# A minibinder against ribosomal protein bS18

The site on bS18, a small ribosomal subunit protein from Chloroflexota, mixes lysine and arginine with aromatic and aliphatic side chains, spread over helix and loop. A binder has to cover those greasy surfaces without stranding the charges and backbone groups that lie among them.

Target sequence: MADDRDYRDMDSNGRRPFRRRPVQKKKCTKEVSFSYKQPETLRPYITSHGRIKPQRLNGFCAKHQRKLALEIKRARHLALLPFVTD

Starting binder, 94 residues: PKKPFDIETPAGGKTIVIRADKYFSKFAEALKDFYAKNGLFKMSDKKKIEIFDEVEREFAGKSLDERIKIGRELAKKYKSPAVSIIIVAALLLD

Computed backbone of the complex, before any changes:
Amino acid sequence: MADDRDYRDMDSNGRRPFRRRPVQKKKCTKEVSFSYKQPETLRPYITSHGRIKPQRLNGFCAKHQRKLALEIKRARHLALLPFVTD
Amino acid sequence: PKKPFDIETPAGGKTIVIRADKYFSKFAEALKDFYAKNGLFKMSDKKKIEIFDEVEREFAGKSLDERIKIGRELAKKYKSPAVSIIIVAALLLD
């Protein structure tokens, strides 16, 4: 069972978080495939509670992650997506 | 915006005031009643997107003060509280 959540405090001896390279340079070579105009394109990047999935989970570069956050904010403001729930 | 401001909306022979402040989008439960009262849920998703897109085009390249002035003009044009909610959303998005 692979857990790709990269917990900072998850480790036994020898599996220190220092092995994790939290930053990698990702080239933003592709156009984004999501838009607030098609809210269903945003839903894969949102948790069941409506929070935006973190950058590393989505596999986006920083620019695309910022674009995602903006598109989701637009969709929320227009009531096209539900607000965060608990 | 950092300072709250109001968008006055003539509708049905009276003026409906939509207040824009930094907490507008953070209080989802309080906003549900406000959105329902002002008809946002009755507007189709397609119409919401069309209006929001038009508003963003009008705001392009403008300062916040200019966008507020344009937003007030658009509110008078559309005469719809639901549209004014969309205008406020665009103003707060920045």

All structures and binding changes described here come from calculation, not experiment. Every mutation is in the binder, and each mutant is compared with the parent sequence, the best design up to that point.

At the start, the binder's helix 3 lies against target Y36, K37, R74, L78 and L80. Helix 2 meets target H77, A79 and F83, while helix 5 and the tail after it reach target L70, K73, R74, H77 and L78.

## Helix 3 and the tail

The mutant I49→F + F52→W is predicted to bind worse. Binder F49 keeps the isoleucine's contacts with target Y36, K37 and L80 and adds L78, but W52 holds only R74 and L78, losing the phenylalanine's contact with Y36. The backbone hydrogen bond from binder A89 to target H77 also goes. The larger rings may fit less well, though neither can be blamed alone.

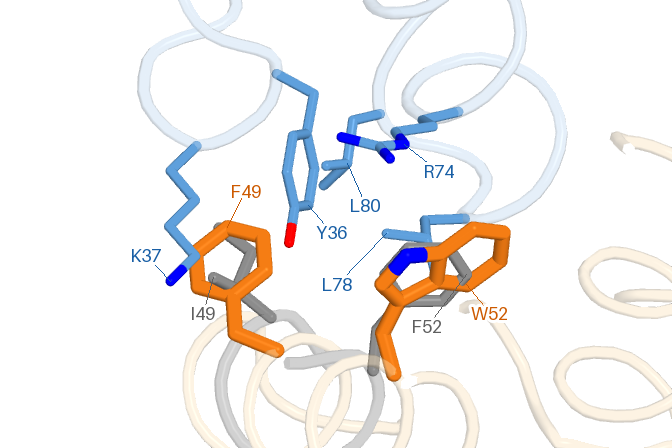
I49→F + F52→W near target Y36, K37, R74, L78 and L80, with old side chains gray, new ones orange and target residues blue. Only one of the repeated predictions is pictured each time, with dashes for its possible hydrogen bonds; only those that persist from model to model count as bonds in the text.

With E56→L, computed binding goes up. The glutamate forms a salt bridge with target R74, whereas the leucine only grazes R74 and Y36. Elsewhere, binder D53 settles against target K37, and binder Y23 and L93 gain contact with H77 as S25 and A89 give up interactions there. The salt bridge is evidently dispensable, and the gain may come from this reseating more than from the leucine's own contacts. L56 enters the parent sequence.

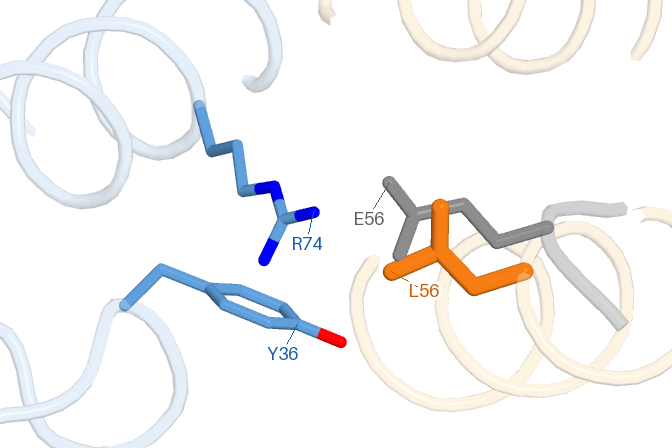
E56→L beside target Y36 and R74.

D53→S + L56→A is predicted to be severely damaging, and the binder can no longer be placed reliably. Serine cannot replace the salt bridge from binder D53 to target K37, and alanine shortens a side chain that had little contact anyway. The lost charge is the likelier cause, but this pair does not isolate it.

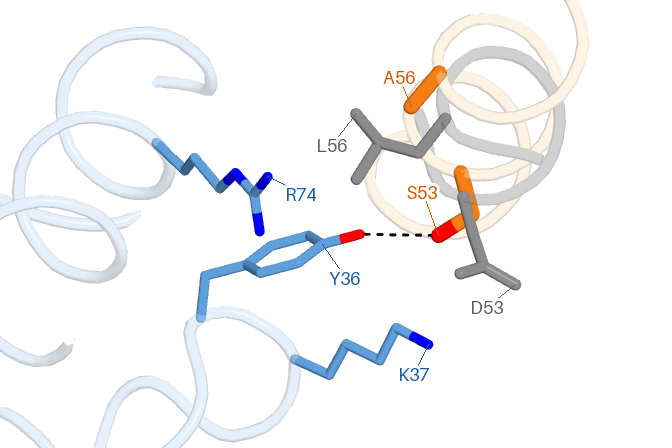
D53→S + L56→A with target Y36, K37 and R74.

F52→W + D94→N underperforms by a wide margin in silico. The tryptophan hydrogen-bonds to target Y36 and still meets L78, but leaves R74. At the binder's C-terminus, asparagine trades the aspartate's contact with target L70 for a glancing one with R74. Both mutants containing W52 thus lose one of the phenylalanine's partners, which casts suspicion on the larger ring without proving the case.

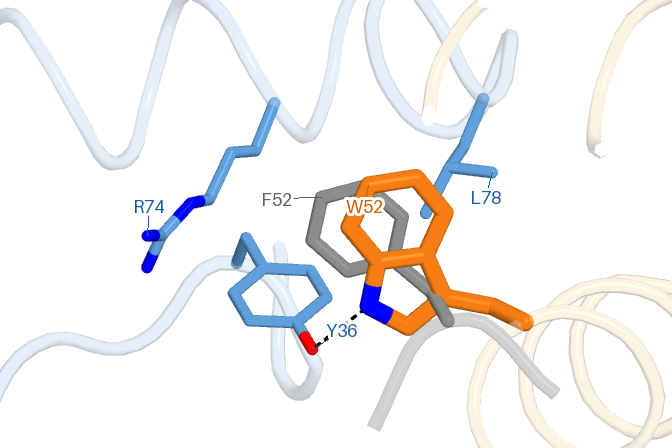
F52→W among target Y36, R74 and L78.

Computed binding goes down with I86→V + L93→S. Binder V86 still touches target L78, as the isoleucine does. S93 stays against R74 and hydrogen-bonds to H77, but gives up the leucine's packing with K73 and H77. Both mutations remove nonpolar surface, which the new polar contacts apparently fail to repay.

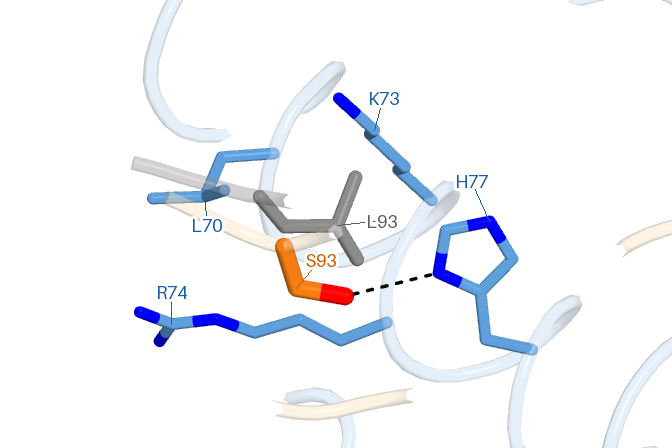
L93→S near target L70, K73, R74 and H77.

D53→V is predicted to bind far worse, with no dependable model of the complex. The aspartate both rests against target K37 and pairs with its charge, and valine offers that lysine no charged partner. This single mutation shows that position 53 matters in its own right, probably through the salt bridge.

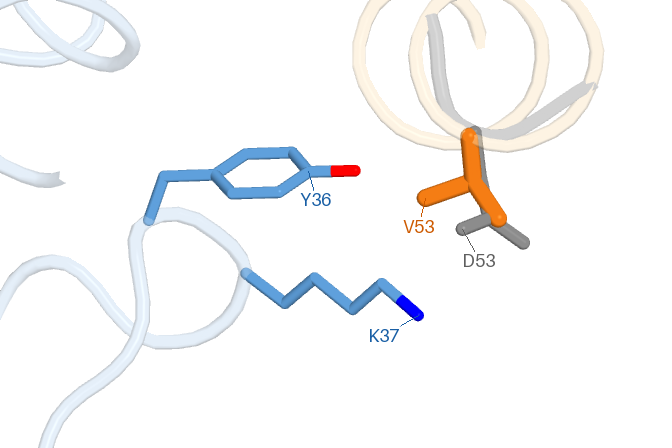
D53→V laid onto the parent's pose, with target Y36 and K37.

For I49→Y + L56→D, computed binding falls steeply and the binder's position becomes uncertain. Tyrosine brings a bulky ring where isoleucine sits among target Y36, K37 and L80, and aspartate puts a short acid near Y36 and R74. Crowding at binder position 49 would fit the earlier phenylalanine result, but either mutation could be responsible.

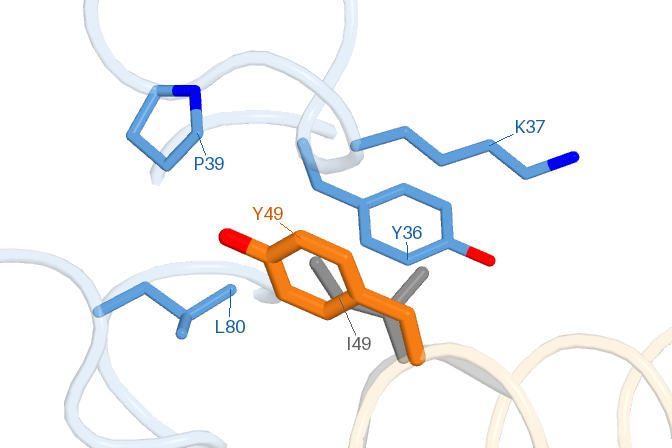
I49→Y laid onto the parent's pose, with target Y36, K37, P39 and L80.

## Along the target segment from L78 to F83

K48→V is predicted to be very damaging and yields no trustworthy pose. The binder's lysine lies along target L78 and hydrogen-bonds to its backbone. Valine has neither the reach nor a side-chain donor, so it presumably leaves that backbone unsatisfied.

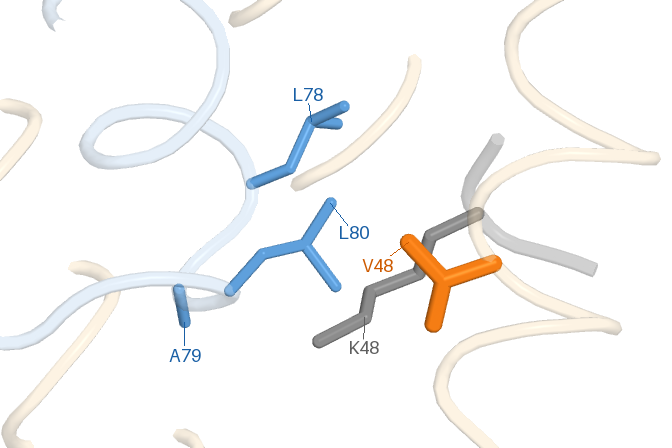
K48→V beside target L78, A79 and L80.

L31→E leaves computed binding about the same. The leucine's contact with target F83 disappears, as do binder Y35's interactions with target H77 and A79. Binder E29 picks up F83 and S25 hydrogen-bonds to H77, suggesting that this edge can rearrange at little cost. The parent sequence keeps L31.

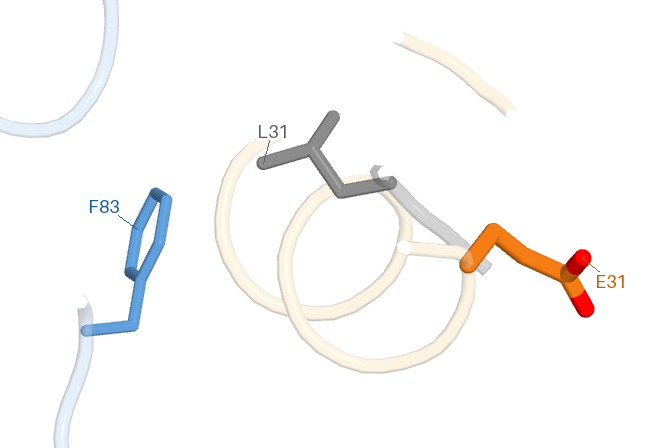
L31→E near target F83.

L31→I is predicted to be tolerated, without a gain. Isoleucine meets target F83 just as leucine does, so the different branching seems unimportant, and the mutation is not kept.

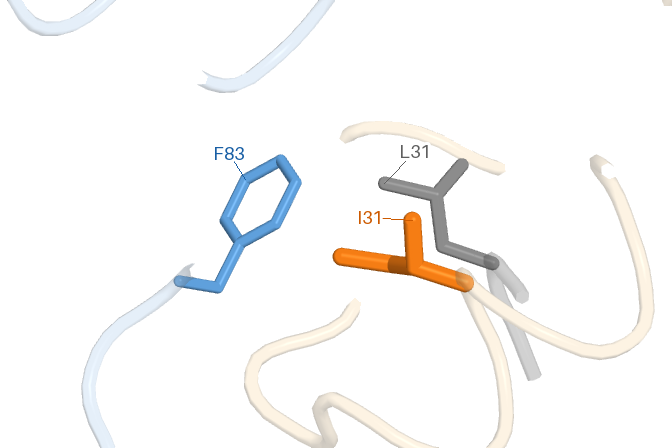
L31→I near target F83.

D45→P + K48→R outperforms the parent sequence in silico. Proline keeps the aspartate's contact with target L80. Arginine gives up the lysine's packing against L78 but hydrogen-bonds to the backbone of both L78 and A79, as its broad guanidinium group is well suited to do. That is an attractive explanation, although proline could also help by stiffening this end of helix 3. Both mutations are carried forward.

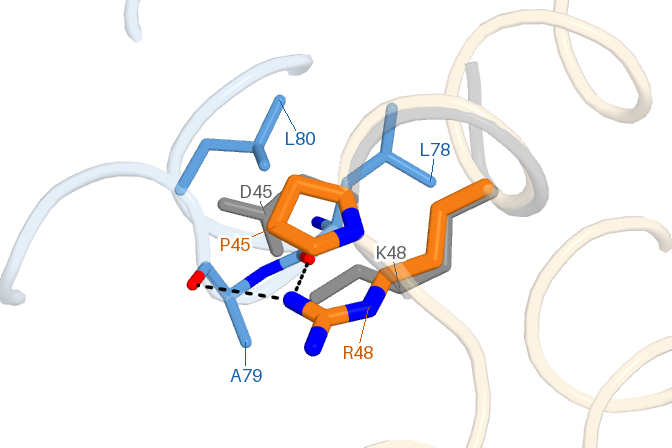
D45→P + K48→R with target L78, A79 and L80.

## The flanks and center of the interface

With L93→Y, computed binding is essentially unchanged. Leucine lies against target K73, R74 and H77. Tyrosine covers L70, K73 and H77, hydrogen-bonds to H77 and makes a backbone hydrogen bond with R74, while binder A89 loses contact with H77. The added interactions bring no net benefit, and L93 stays.

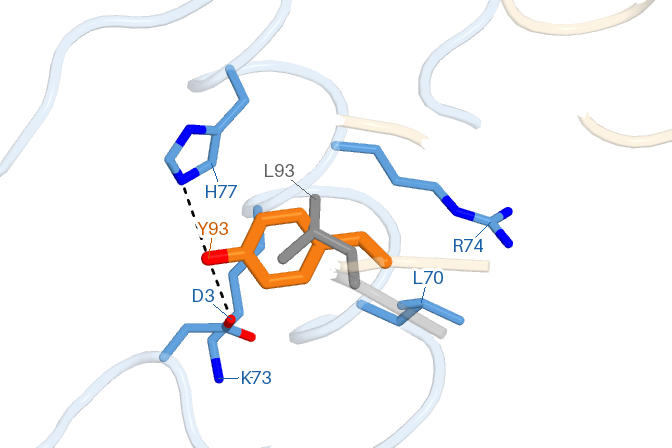
L93→Y with target D3, L70, K73, R74 and H77.

L31→E, now on the parent sequence carrying P45 and R48, is again predicted to be neutral. This time the glutamate retains the leucine's contact with target F83. Since the outcome is the same with or without that contact, it probably contributes little, and L31 remains.

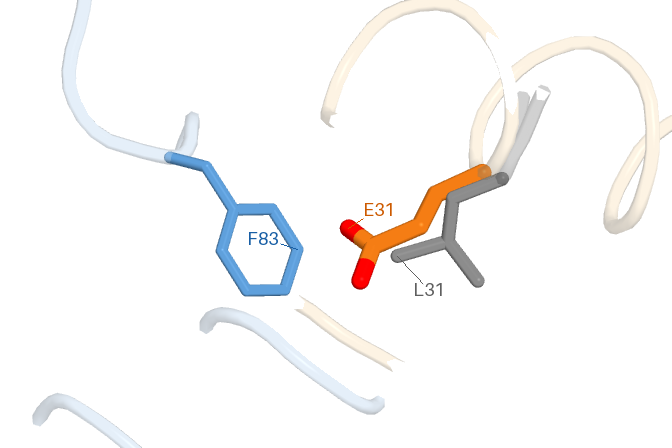
L31→E beside target F83.

D53→E is predicted to bind about as well as the parent sequence. Glutamate preserves both the packing and the salt bridge with target K37, and binder I49 gains a contact with target Y36. Set against the valine result, this suggests that charge matters more here than exact length. D53 is retained.

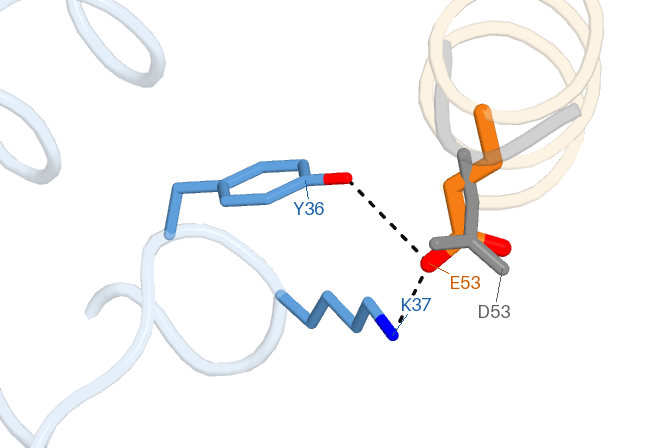
D53→E with target Y36 and K37.

F52→Q sends computed binding sharply down, leaving no reliable placement. The binder's phenylalanine spans target Y36, R74 and L78, where a flat nonpolar ring can meet aromatic, cationic and aliphatic neighbors at once. A flexible, polar amide is probably a poor filler for that space.

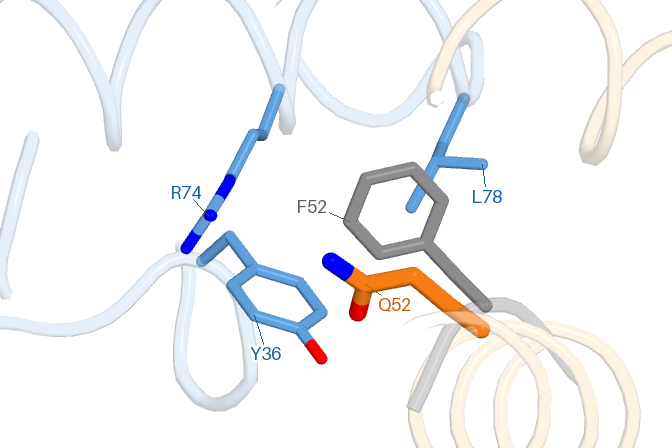
F52→Q laid onto the parent's pose, with target Y36, R74 and L78.

D94→Q is predicted to be advantageous. In the current parent sequence the aspartate has no persistent partner, and glutamine only brushes target L70 and R74. Binder L93 gains a backbone hydrogen bond to R74, while P45 loses contact with target L80. The tail may sit better, but these small shifts do not clearly explain the gain. Q94 joins the parent sequence.

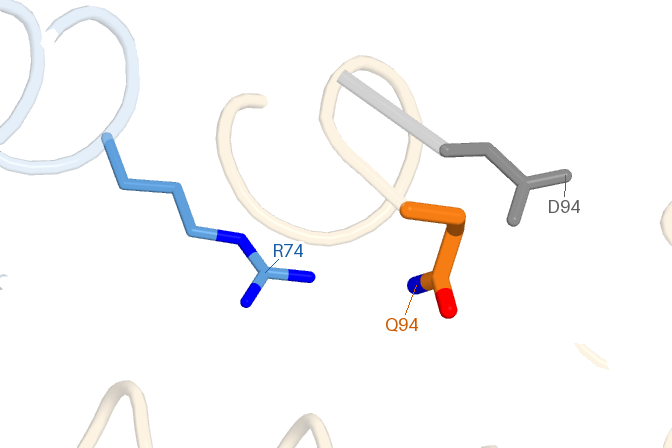
D94→Q beside target R74.

## Helices 2 and 3

K32→R makes no appreciable difference in silico and is not kept. Neither side chain holds a contact with the target, and the charge is conserved. Binder F24 merely replaces Y23 against target H77.

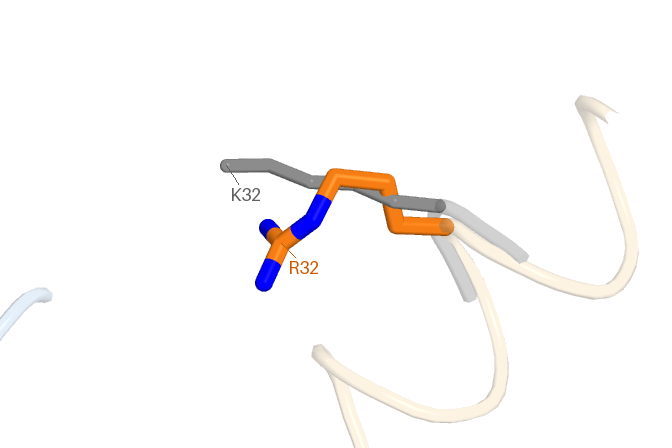
K32→R, with no target residue close enough to be drawn.

R48→Y is predicted to bind much worse, and the complex cannot be modelled with confidence. The arginine's hydrogen bonds go to the backbone of target L78 and A79, an arrangement that a rigid ring with a single hydroxyl is unlikely to reproduce. Together with the valine result, this points to a need for a flexible, positively charged donor.

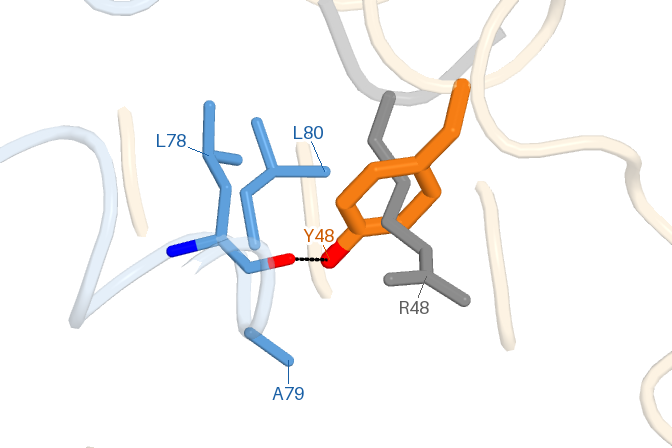
R48→Y with target L78, A79 and L80.

Computed binding holds level with A36→K. Neither alanine nor lysine at this binder position engages the target in a lasting way, so the added charge seems to have nothing to act on. The parent sequence keeps A36.

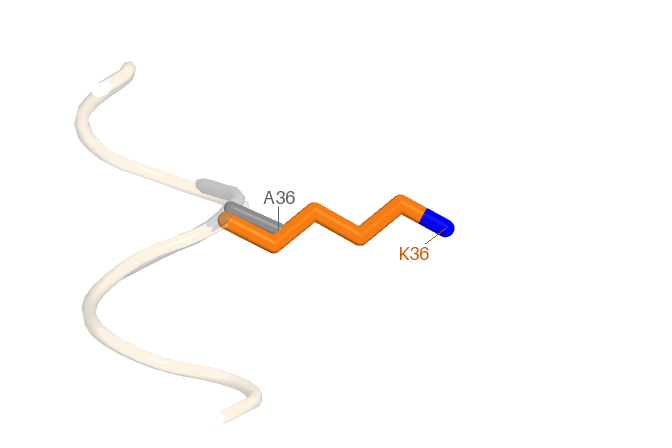
A36→K, with no target residue close enough to be drawn.

## What this target wants

The best design carries D45→P + K48→R + E56→L + D94→Q. It is predicted to bind far better than the starting binder, with a confidently modelled interface.

Final binder: PKKPFDIETPAGGKTIVIRADKYFSKFAEALKDFYAKNGLFKMSPKKRIEIFDEVLREFAGKSLDERIKIGRELAKKYKSPAVSIIIVAALLLQ

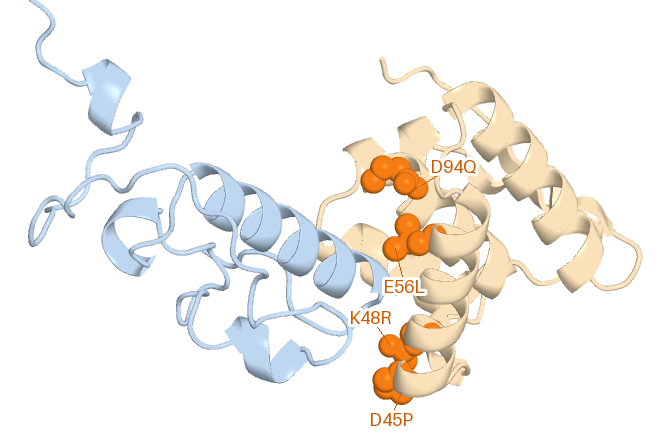
The final complex, with the target pale blue, the binder pale orange and the side chains that differ from the start as orange spheres.

The predictions favor an interface carried by three positions on the binder's helix 3. Position 48 needs a long cationic donor for the backbone around target L78 and A79, with arginine in the best design. Position 52 favors phenylalanine between target Y36, R74 and L78. Position 53 needs an acid, aspartate or glutamate, facing target K37.

Around them, the predictions favor keeping isoleucine at binder positions 49 and 86, and leucine or tyrosine at 93 against target K73 and H77, although the evidence for both isoleucines comes from paired mutations. Leucine at 56 and glutamine at 94 are each preferred to the original acid, so a basic target does not reward negative charge everywhere. Proline at 45 is supported only alongside R48, and binder positions 31, 32 and 36 accept the substitutions tried.

The predictions argue most firmly against valine or tyrosine at binder position 48, glutamine at 52 and valine at 53. Larger rings at 49 or 52, and shrinking 86 and 93 together, also look unfavorable, even where they add new contacts.